# Antibody Fv swaps against a VOC domain-containing protein

The target is a VOC domain-containing protein: MGNPILKQIGTVFIPVSDIDKAKDWYCDIFGFNGDGEILFGHLYVIQLEGTGIVLDSKIYSPEKTFQTPAFHFNTNNIEEAYQYMQSKGVKLLTGIENNHYFNFEDLDGNRLMVCKC

Starting Fv, with each chain numbered sequentially: VH: EVKLVESGGGLVKPGGSLKLSCAASGFKVKHHMVSWIRQTPEKRLEWVATIVGYRDNTYYPDSVKGRFTISKDNARNTLYLQMSSLRSGDTALYYCTRFDFVNPEEIVWGQGTTVTVSS VL: DVLMTQTPLSLPVSLGDQASISCRSSQSLVDENGITNLEWYLQKPGQSPKLLIYKVSNRLSGVPDRFSGSGSGTDFTLKISRVEAEDLGVYYCFQLRVNLNTFGSGTKLEIK

Here is the predicted structure of the unmutated complex.
């Protein structure tokens, strides 16, 4: 009898306080189209290569936001990514560390990361 | 087709108040860093305010801090500059601008609206 | 606060001359990540300023290669190798930051 759990990560859930504002913000910042529907009044699915993101307003409370990054977004140019975030008024938590990554916050204070990997 | 159109300029007495508007088209102000820049009669360019981000972060030079307030109305896609305690040194052509650190093609200036502070 | 001083304030030239405009800042314009957002603008009479050069030395698309920017730290230069009539106007250097933006004093490029 084999392992019934697949060797893959399906999606990453991000707790958000307002699903409509979070959808708008994530789609603007990361260039996703906003074609998908909000499911069951609280879920928005963002499909990516290899995995995906689910914004979820029912798992949110102020103490349930990411206090450290649980994953990272990728870039080919960390300096341009940082300056892009500045132009968008994103709250930047660090400078560029080791010419490699920086941390930022979404609208709800989830601590996230962009990485040149 | 990206465009910024300023309005609300005029003649005002020292100590008075005036509210400038900047109507944006071809982009959404909530997604960008937008600013007011003024040009004095001596042709000096001076930054006066910036608003950026979904949290409406605002920034001002010391020369206008406490007297000027930048704001935006995302539903009307319009940027505002509320000016108070006006002085003769505030006489200028006021431009609305969009700045960008990465994409210089995204930088846009309006045509300006004139504010004259005179007794 | 950062002060930006341009020299000269007025630069009379003949068409075809080289022109050189200096911009000096009171503080280094290198940010915490080693990036310098120093720009050059040209304003022609009756127009809003137009970007020519960004990040010290990069020409905006469509700007002729007779324009070149250089410099680092506190000292920056715009050069025009062969001035044409369309180049006349007022040139400004500009330091772009989210929380502090400063224009230079301006340099009027005009015919002798």
């Amino acid at each position: 009898m084999g392992n019934p759990i697949l060797k893959q990560i399906g999606t990453v859930f991000i707790p958000v306080s307002d699903i409509d504002k979070a959808k708008d913000w994530y789609c603007d910042i990361f260039g996703f189209n906003g074609d998908g529907e909000i499911l069951f009044g609280h879920l928005y699915v963002i499909q990516l290569e290899g995995t995906g993101i689910v914004l979820d307003s029912k798992i949110y409370s102020p103490e349930k936001t990411f206090q450290t990054p649980a994953f990272h977004f990728n870039t080919n140019n960390i300096e341009e990514a940082y300056q892009y975030m500045q132009s968008k008024g994103v709250k930047l938590l660090t400078g560029i560390e080791n010419n490699h990554y920086f941390n930022f916050e979404d609208l709800d204070g989830n601590r996230l990361m962009v990485c040149k990997c | 087709e990206v465009k910024l159109v300023e309005s609300g300029g005029g003649l005002v007495k020292p100590g008075g108040s005036l509210k400038l508007s900047c109507a944006a088209s071809g982009f959404k102000v909530k997604h960008h860093m937008v600013s007011w820049i003024r040009q004095t009669p001596e042709k000096r360019l001076e930054w006066v305010a910036t608003i950026v981000g979904y949290r409406d972060n605002t920034y001002y030079p010391d020369s206008v801090k406490g007297r000027f307030t930048i704001s935006k109305d995302n539903a009307r896609n319009t940027l505002y500059l509320q000016m108070s305690s006006l002085r003769s040194g505030d006489t200028a052509l006021y431009y609305c601008t969009r700045f960008d650190f990465v994409n210089p093609e995204e930088i846009v200036w309006g045509q300006g609206t004139t504010v004259t502070v005179s007794s | 606060d950062v002060l930006m001083t341009q020299t000269p304030l007025s630069l009379p030239v003949s068409l075809g001359d080289q022109a050189s405009i200096s911009c000096r800042s009171s503080q280094s314009l290198v940010d915490e990540n080693g990036i310098t957002n120093l720009e050059w603008y040209l304003q022609k009479p009756g127009q809003s300023p137009k970007l020519l050069i960004y990040k010290v030395s990069n020409r905006l698309s469509g700007v002729p290669d007779r324009f070149s920017g250089s410099g680092s730290g506190t000292d920056f230069t715009l050069k025009i190798s062969r001035v044409e009539a369309e180049d006349l106007g007022v040139y400004y250097c500009f330091q772009l930051r989210v929380n502090l933006n400063t224009f230079g004093s301006g340099t009027k490029l005009e015919i002798k």

All structures and changes in binding described here are predictions, not measurements.

## Step 1: heavy-chain p.Phe101Leu, light-chain p.Ile35Leu

Heavy-chain Phe101, in CDR-H3, lies against the target's helical Gln83, Gln86 and Ser87, while light-chain Ile35, in CDR-L1, meets target Glu79 and Gln83. With leucine at both, predicted affinity is higher, and this design becomes the parent.

Leu101 stops packing against Ser87 but keeps a backbone hydrogen bond to it, and Leu35 retains both neighbours. The smaller residue at 101 may let nearby loops settle, since heavy-chain Val52 now reaches target Lys88, but neither swap is tested alone.

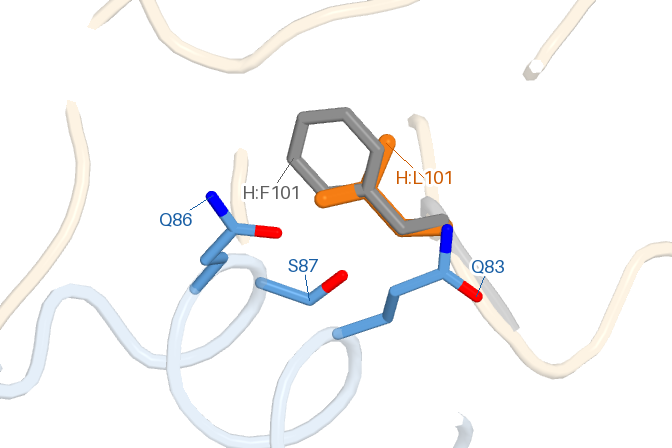
Heavy-chain p.Phe101Leu, with the old side chain gray, the new one orange, and target Gln83, Gln86 and Ser87 blue. Here and below, any dashes link polar atoms that lie close in one sampled model; the text counts only contacts that most of the models share.

## Step 2: heavy-chain p.Tyr54Leu, light-chain p.Asn33Tyr

In CDR-H2, heavy-chain Tyr54 hydrogen-bonds to target Asp24 and rests against Asp24, Trp25 and Leu107. Light-chain Asn33 contacts target Tyr82 and Ile96. Predicted affinity decreases sharply, so the parent stays.

Leu54 keeps the hydrophobic partners but loses Asp24, while Tyr33 adds target Glu79. Losing the ring and hydroxyl at 54 plausibly outweighs that gain, though Tyr33 could also be costly.

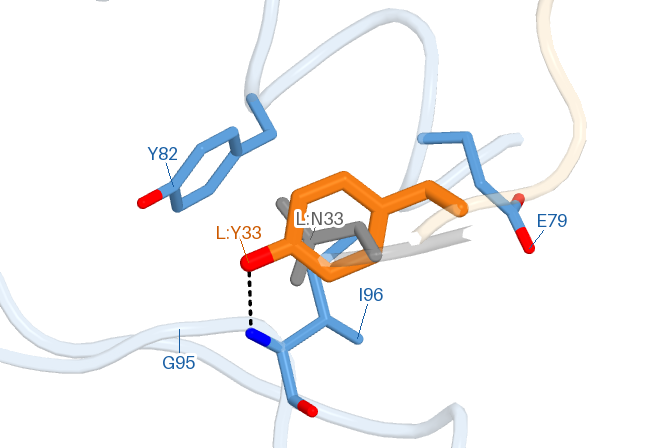
Light-chain p.Asn33Tyr beside target Glu79, Tyr82 and Ile96.

## Step 3: heavy-chain p.Arg55Tyr, light-chain p.Leu35Ile

Heavy-chain Arg55, in CDR-H2, touches the target's loop residue Leu107 and bonds to its backbone. Light-chain Leu35, against target Glu79 and Gln83, reverts to isoleucine. The pair gives much lower predicted affinity and is dropped.

Both replacements keep those contacts, which leaves the result largely unexplained. CDR-H2 may shift, as heavy-chain Val52 loses target Lys88 and heavy-chain Asn57 loses its bond to target Gly89.

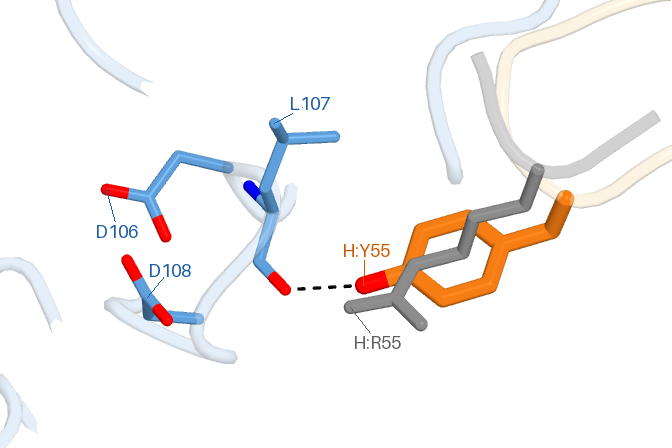
Heavy-chain p.Arg55Tyr near target Asp106, Leu107 and Asp108.

## Step 4: heavy-chain p.Asp100Ser and p.Leu101Arg

In CDR-H3, Asp100 only grazes target Ser87, whereas Leu101 sits against target Gln83 and Gln86. Predicted affinity is far lower, and neither swap is kept.

The variant cannot be placed reliably on the target, so its contacts are unknown. A long, charged arginine may fit poorly where leucine lies along the helix.

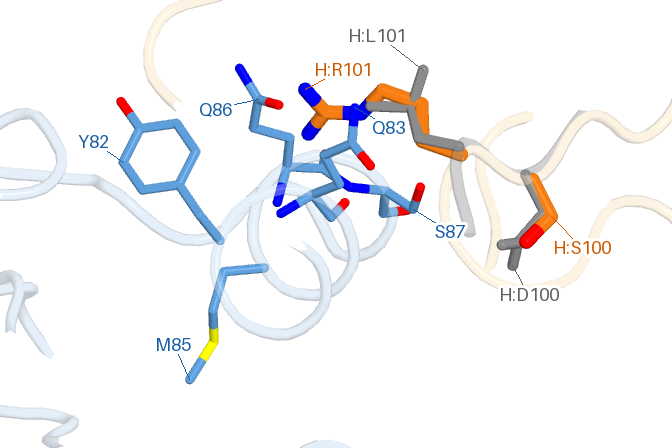
Heavy-chain p.Leu101Arg and p.Asp100Ser laid onto the parent's pose, near target Gln83, Gln86 and Ser87.

## Step 5: heavy-chain p.Asp100His

Asp100, with its marginal contact to target Ser87, now changes alone. Predicted affinity increases, and His100 joins the parent.

The imidazole packs against target Tyr84 and Ser87, probably covering helix surface that the short carboxylate leaves bare. Heavy-chain Met33 also gains contact with Ser87, and light-chain Asp31 and Asn37 bond to target Gln83, although a few other light-chain contacts disappear.

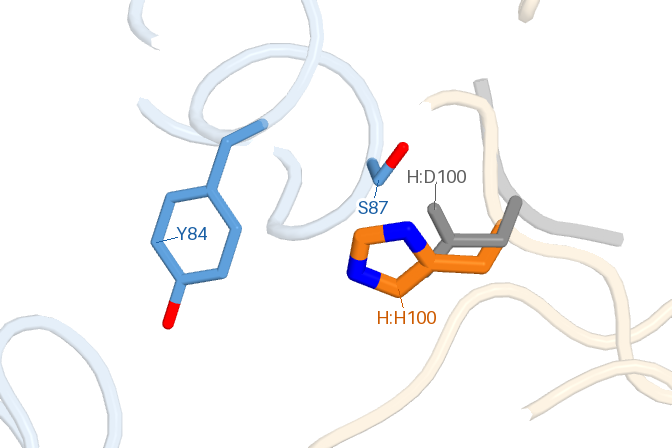
Heavy-chain p.Asp100His with target Tyr84 and Ser87.

## Step 6: heavy-chain p.Met33Asn and p.Gly53Tyr

Met33, in CDR-H1, leans on target Ser87, and Gly53, in CDR-H2, skims target Lys88 and Gly89. A large decrease in predicted affinity leaves the parent in place.

No dependable bound arrangement emerges. There may be no room for tyrosine where glycine approaches the helix end, and asparagine may fail to replace methionine's packing.

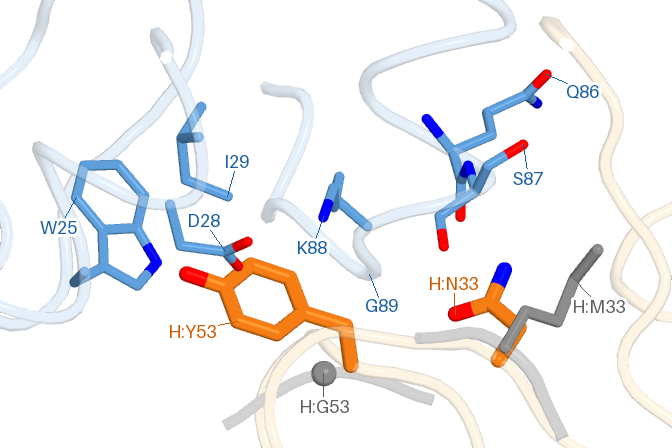
Heavy-chain p.Gly53Tyr and p.Met33Asn overlaid on the parent's pose, with target Trp25, Asp28, Ser87, Lys88 and Gly89.

## Step 7: heavy-chain p.Val52Ser and p.His100Gln

Val52, in CDR-H2, covers target Lys88 and Gly89, and His100 covers target Tyr84 and Ser87. Predicted affinity is much lower than the parent's, and both swaps are discarded.

Ser52 scarcely reaches Gly89, Gln100 finds no stable partner, and heavy-chain Tyr54 loses target Asp24 and Leu107. The likely cost is lost packing on both sides of the helix end.

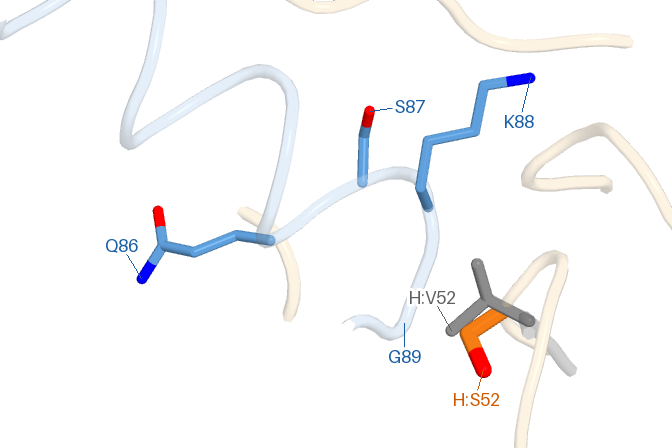
Heavy-chain p.Val52Ser beside target Gln86 through Gly89.

## Step 8: heavy-chain p.Arg55Lys and p.His100Ile

Arg55 bonds to the backbone of target Leu107, while His100 rests on target Tyr84 and Ser87. Predicted affinity decreases, so the parent is retained.

Lys55 preserves the charge and the bond, but Ile100 makes no lasting contact. This suggests that a branched side chain substitutes poorly for the flat ring, without excluding a cost from lysine.

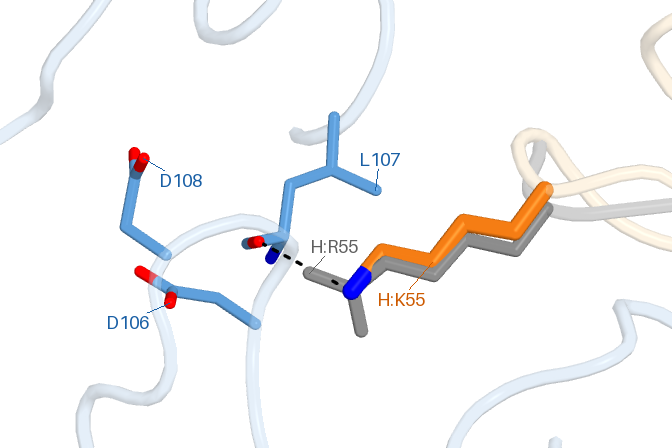
Heavy-chain p.Arg55Lys next to target Asp106, Leu107 and Asp108.

## Step 9: heavy-chain p.Thr58Ile, light-chain p.Asn101Gln

Neither heavy-chain Thr58, in CDR-H2, nor light-chain Asn101, in CDR-L3, touches the target consistently. Predicted affinity is higher, and both swaps are carried forward.

The new residues also lack steady contacts, so the effect is presumably indirect. Heavy-chain His31 gains a bond to target Asp28, and light-chain Val98 meets target Gln86. Heavy-chain Arg55 gives up its bond to target Leu107 and packs against target Lys91.

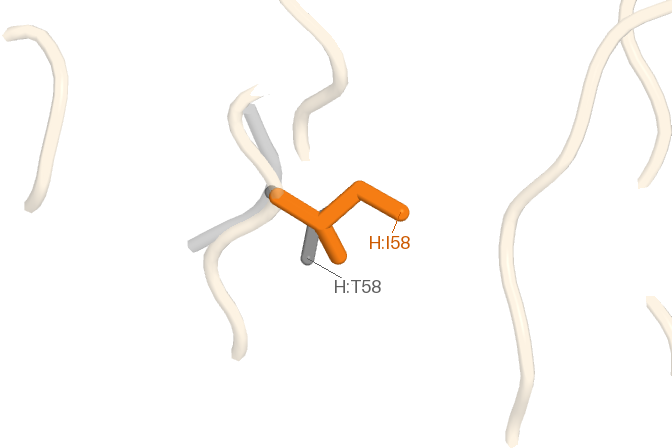
Heavy-chain p.Thr58Ile, with no target residue near enough to draw.

## Step 10: heavy-chain p.His32Gln and p.Val102Leu

His32, in CDR-H1, brushes target Ser87 and Lys88. Val102, in CDR-H3, nestles among target Glu80, Gln83 and Tyr84. Predicted affinity decreases steeply, and the pair is set aside.

Both positions keep their partners, so direct contacts offer no explanation. Small loop movements may matter: heavy-chain His31 loses its backbone bond to Lys88, and light-chain Asp31 its bond to Gln83.

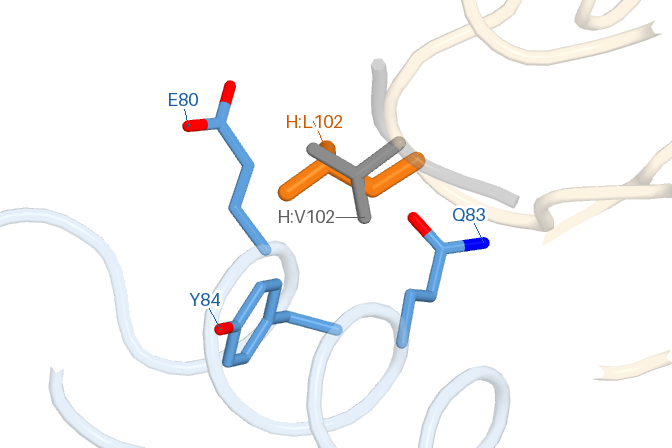
Heavy-chain p.Val102Leu among target Glu80, Gln83 and Tyr84.

## Step 11: heavy-chain p.His31Gln and p.His100Val

His31, in CDR-H1, hydrogen-bonds to target Asp24 and Asp28 and has a backbone bond to target Lys88. His100 packs against target Tyr84 and Ser87. The variant has lower predicted affinity and is not kept.

Gln31 still touches Asp28 and holds Lys88 but bonds to neither aspartate, and Val100 hardly reaches Ser87. Either the missing bonds or the missing ring packing could account for the decrease.

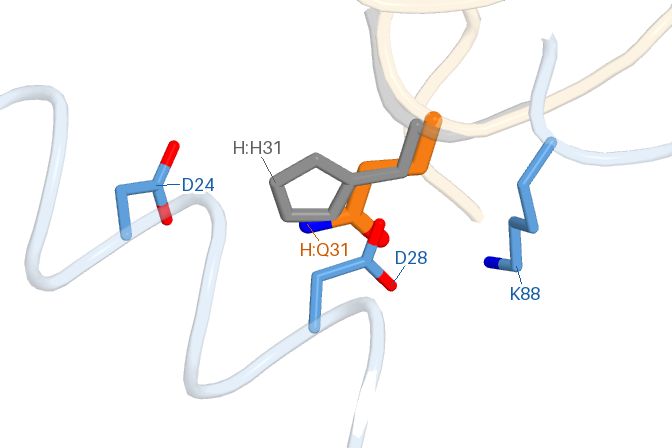
Heavy-chain p.His31Gln with target Asp24, Asp28 and Lys88.

## Step 12: heavy-chain p.His31Phe and p.Val52Leu

His31 links target Asp24, Asp28 and Lys88, while Val52 lies over target Lys88 and Gly89. With both enlarged, predicted affinity is far lower, and the parent stands.

Phe31 touches the aspartates, but its ring cannot donate hydrogen bonds, and the backbone bond also disappears. Leu52 trades Lys88 for target Ser87. Covering carboxylates with a nonpolar ring is probably unfavorable, and leucine's bulk may add strain.

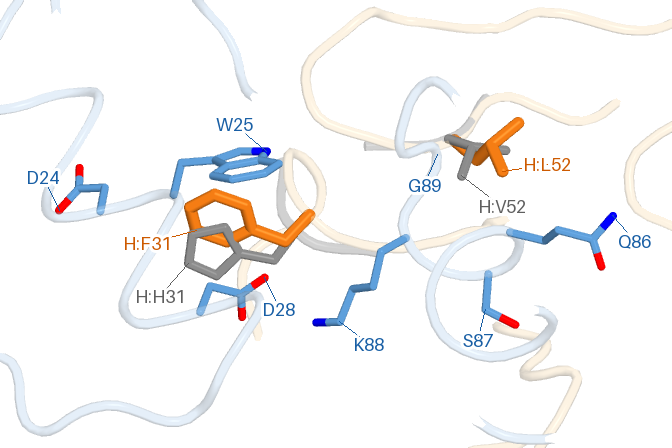
Heavy-chain p.His31Phe and p.Val52Leu near target Asp24, Asp28, Ser87, Lys88 and Gly89.

## Step 13: heavy-chain p.Val34Met

Val34, in CDR-H1, has no persistent contact with the target. Predicted affinity is essentially unchanged, and the parent keeps valine.

Met34 likewise finds no partner, and the other contacts hold, suggesting that either hydrophobic residue can support the loop.

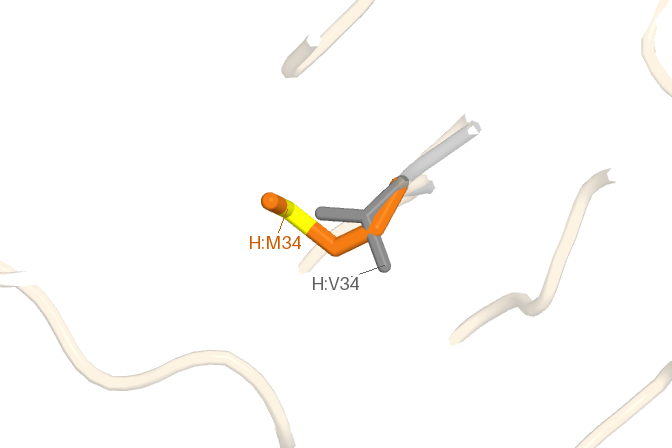
Heavy-chain p.Val34Met, with no target residue within drawing distance.

## Step 14: heavy-chain p.Lys28Arg and p.Arg55Asn

Lys28, in CDR-H1, just reaches target Asp24. Arg55 lies along target Lys91 and bonds to the backbone of target Asp106. Predicted affinity decreases greatly, so neither swap is adopted.

Arg28 stays peripheral, while Asn55 bonds to the backbone of target Gly89 instead. The shorter side chain may draw CDR-H2 out of position, since heavy-chain Val52 loses Gly89 and heavy-chain Tyr54 loses its Asp24 bond.

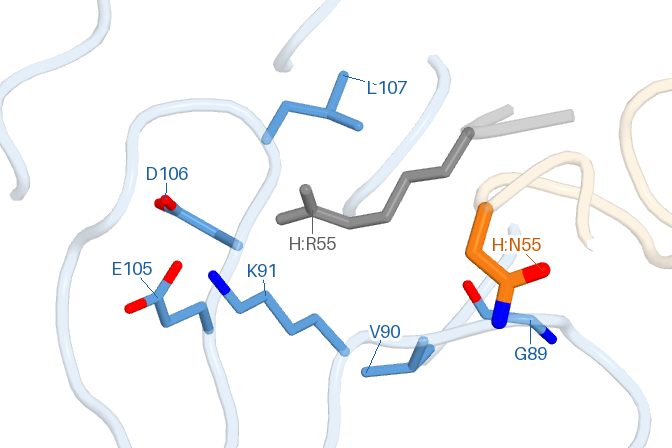
Heavy-chain p.Arg55Asn beside target Gly89, Lys91, Glu105 and Asp106.

## Step 15: heavy-chain p.Met33Thr

Met33 packs against target Ser87. This single swap makes predicted affinity much lower, and methionine stays.

Thr33 gains a hydrogen bond to the Ser87 backbone, but heavy-chain His100 loses target Tyr84, heavy-chain Asn57 loses its bond to target Gly89, and heavy-chain Tyr54 moves its bond from target Asp24 to Asp28. Methionine's long side chain seems to organize the neighbouring loops in a way that one added bond cannot replace.

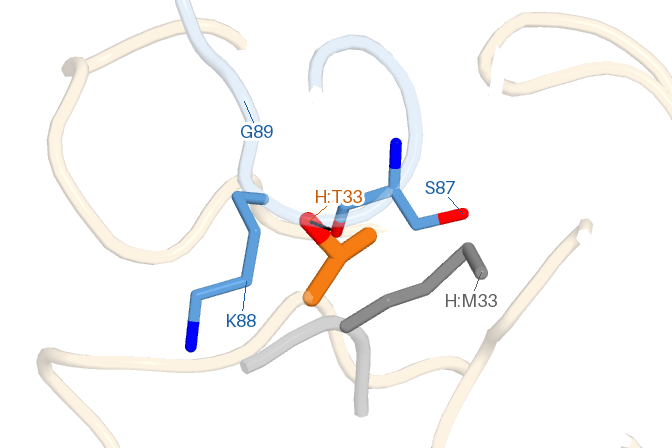
Heavy-chain p.Met33Thr with target Ser87, Lys88 and Gly89.

## Step 16: heavy-chain p.His100Arg and p.Leu101Ile

His100 contacts target Tyr84 and Ser87. Leu101 meets target Gln83 and Gln86 and has a backbone bond to Ser87. Predicted affinity is far lower, and the parent is kept.

Arg100 puts its positive charge near target Lys88, probably causing repulsion. Ile101 packs against Gln83 and Ser87 but lacks the Gln86 contact and the backbone bond, which may add to the cost.

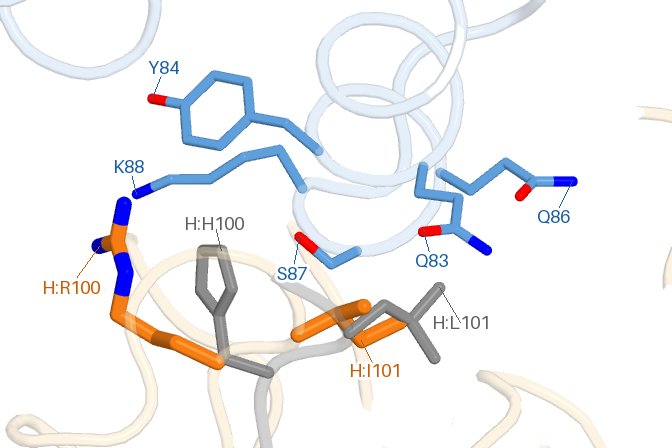
Heavy-chain p.Leu101Ile and p.His100Arg near target Gln83, Tyr84, Gln86, Ser87 and Lys88.

## The resulting design

The best design comes from step 9 and carries heavy-chain p.Thr58Ile, p.Asp100His and p.Phe101Leu with light-chain p.Ile35Leu and p.Asn101Gln. Its predicted affinity is far higher than the starting Fv's, and its interface is modelled with confidence.

Final sequence: VH: EVKLVESGGGLVKPGGSLKLSCAASGFKVKHHMVSWIRQTPEKRLEWVATIVGYRDNIYYPDSVKGRFTISKDNARNTLYLQMSSLRSGDTALYYCTRFHLVNPEEIVWGQGTTVTVSS VL: DVLMTQTPLSLPVSLGDQASISCRSSQSLVDENGLTNLEWYLQKPGQSPKLLIYKVSNRLSGVPDRFSGSGSGTDFTLKISRVEAEDLGVYYCFQLRVNLQTFGSGTKLEIK

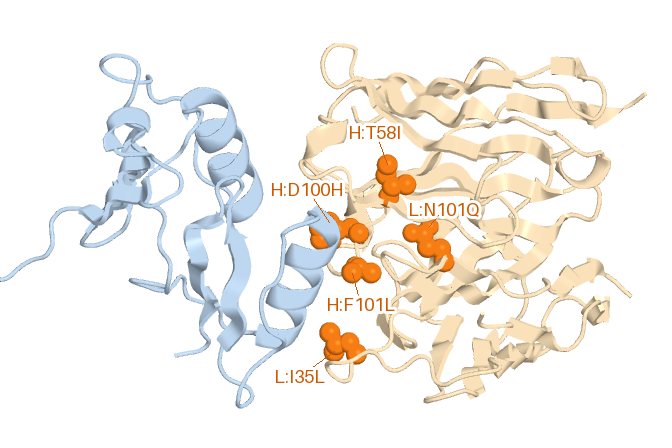
The whole final complex, with the target pale blue, the Fv pale orange, and side chains that differ from the start as orange spheres.

## What the target wants from a binder

Along the target helix from Glu79 to Lys88 and the adjoining Gly89, the predictions favor close packing by heavy-chain Met33, Val52, His100, Leu101 and Val102. Single swaps support methionine over threonine at 33 and histidine over aspartate at 100; the other preferences are inferred from paired swaps. Light-chain Leu35 adds packing, while light-chain Asp31, Asn37 and Lys55 hydrogen-bond to target Gln83.

Opposite the target's acidic Asp24 and Asp28, the favored residues are rings that donate hydrogen bonds, heavy-chain His31 and Tyr54, alongside a salt bridge from heavy-chain Lys30. The target's Lys91 and Asp106 appear best served by a long arginine at heavy-chain 55.

The predictions argue against nonpolar replacements facing the aspartates, short polar residues at heavy-chain 33, 52 or 55, bulk at heavy-chain 53, and positive charge near target Lys88. They favor designs that keep the neighbouring loops engaged over those that gain one contact while losing several others.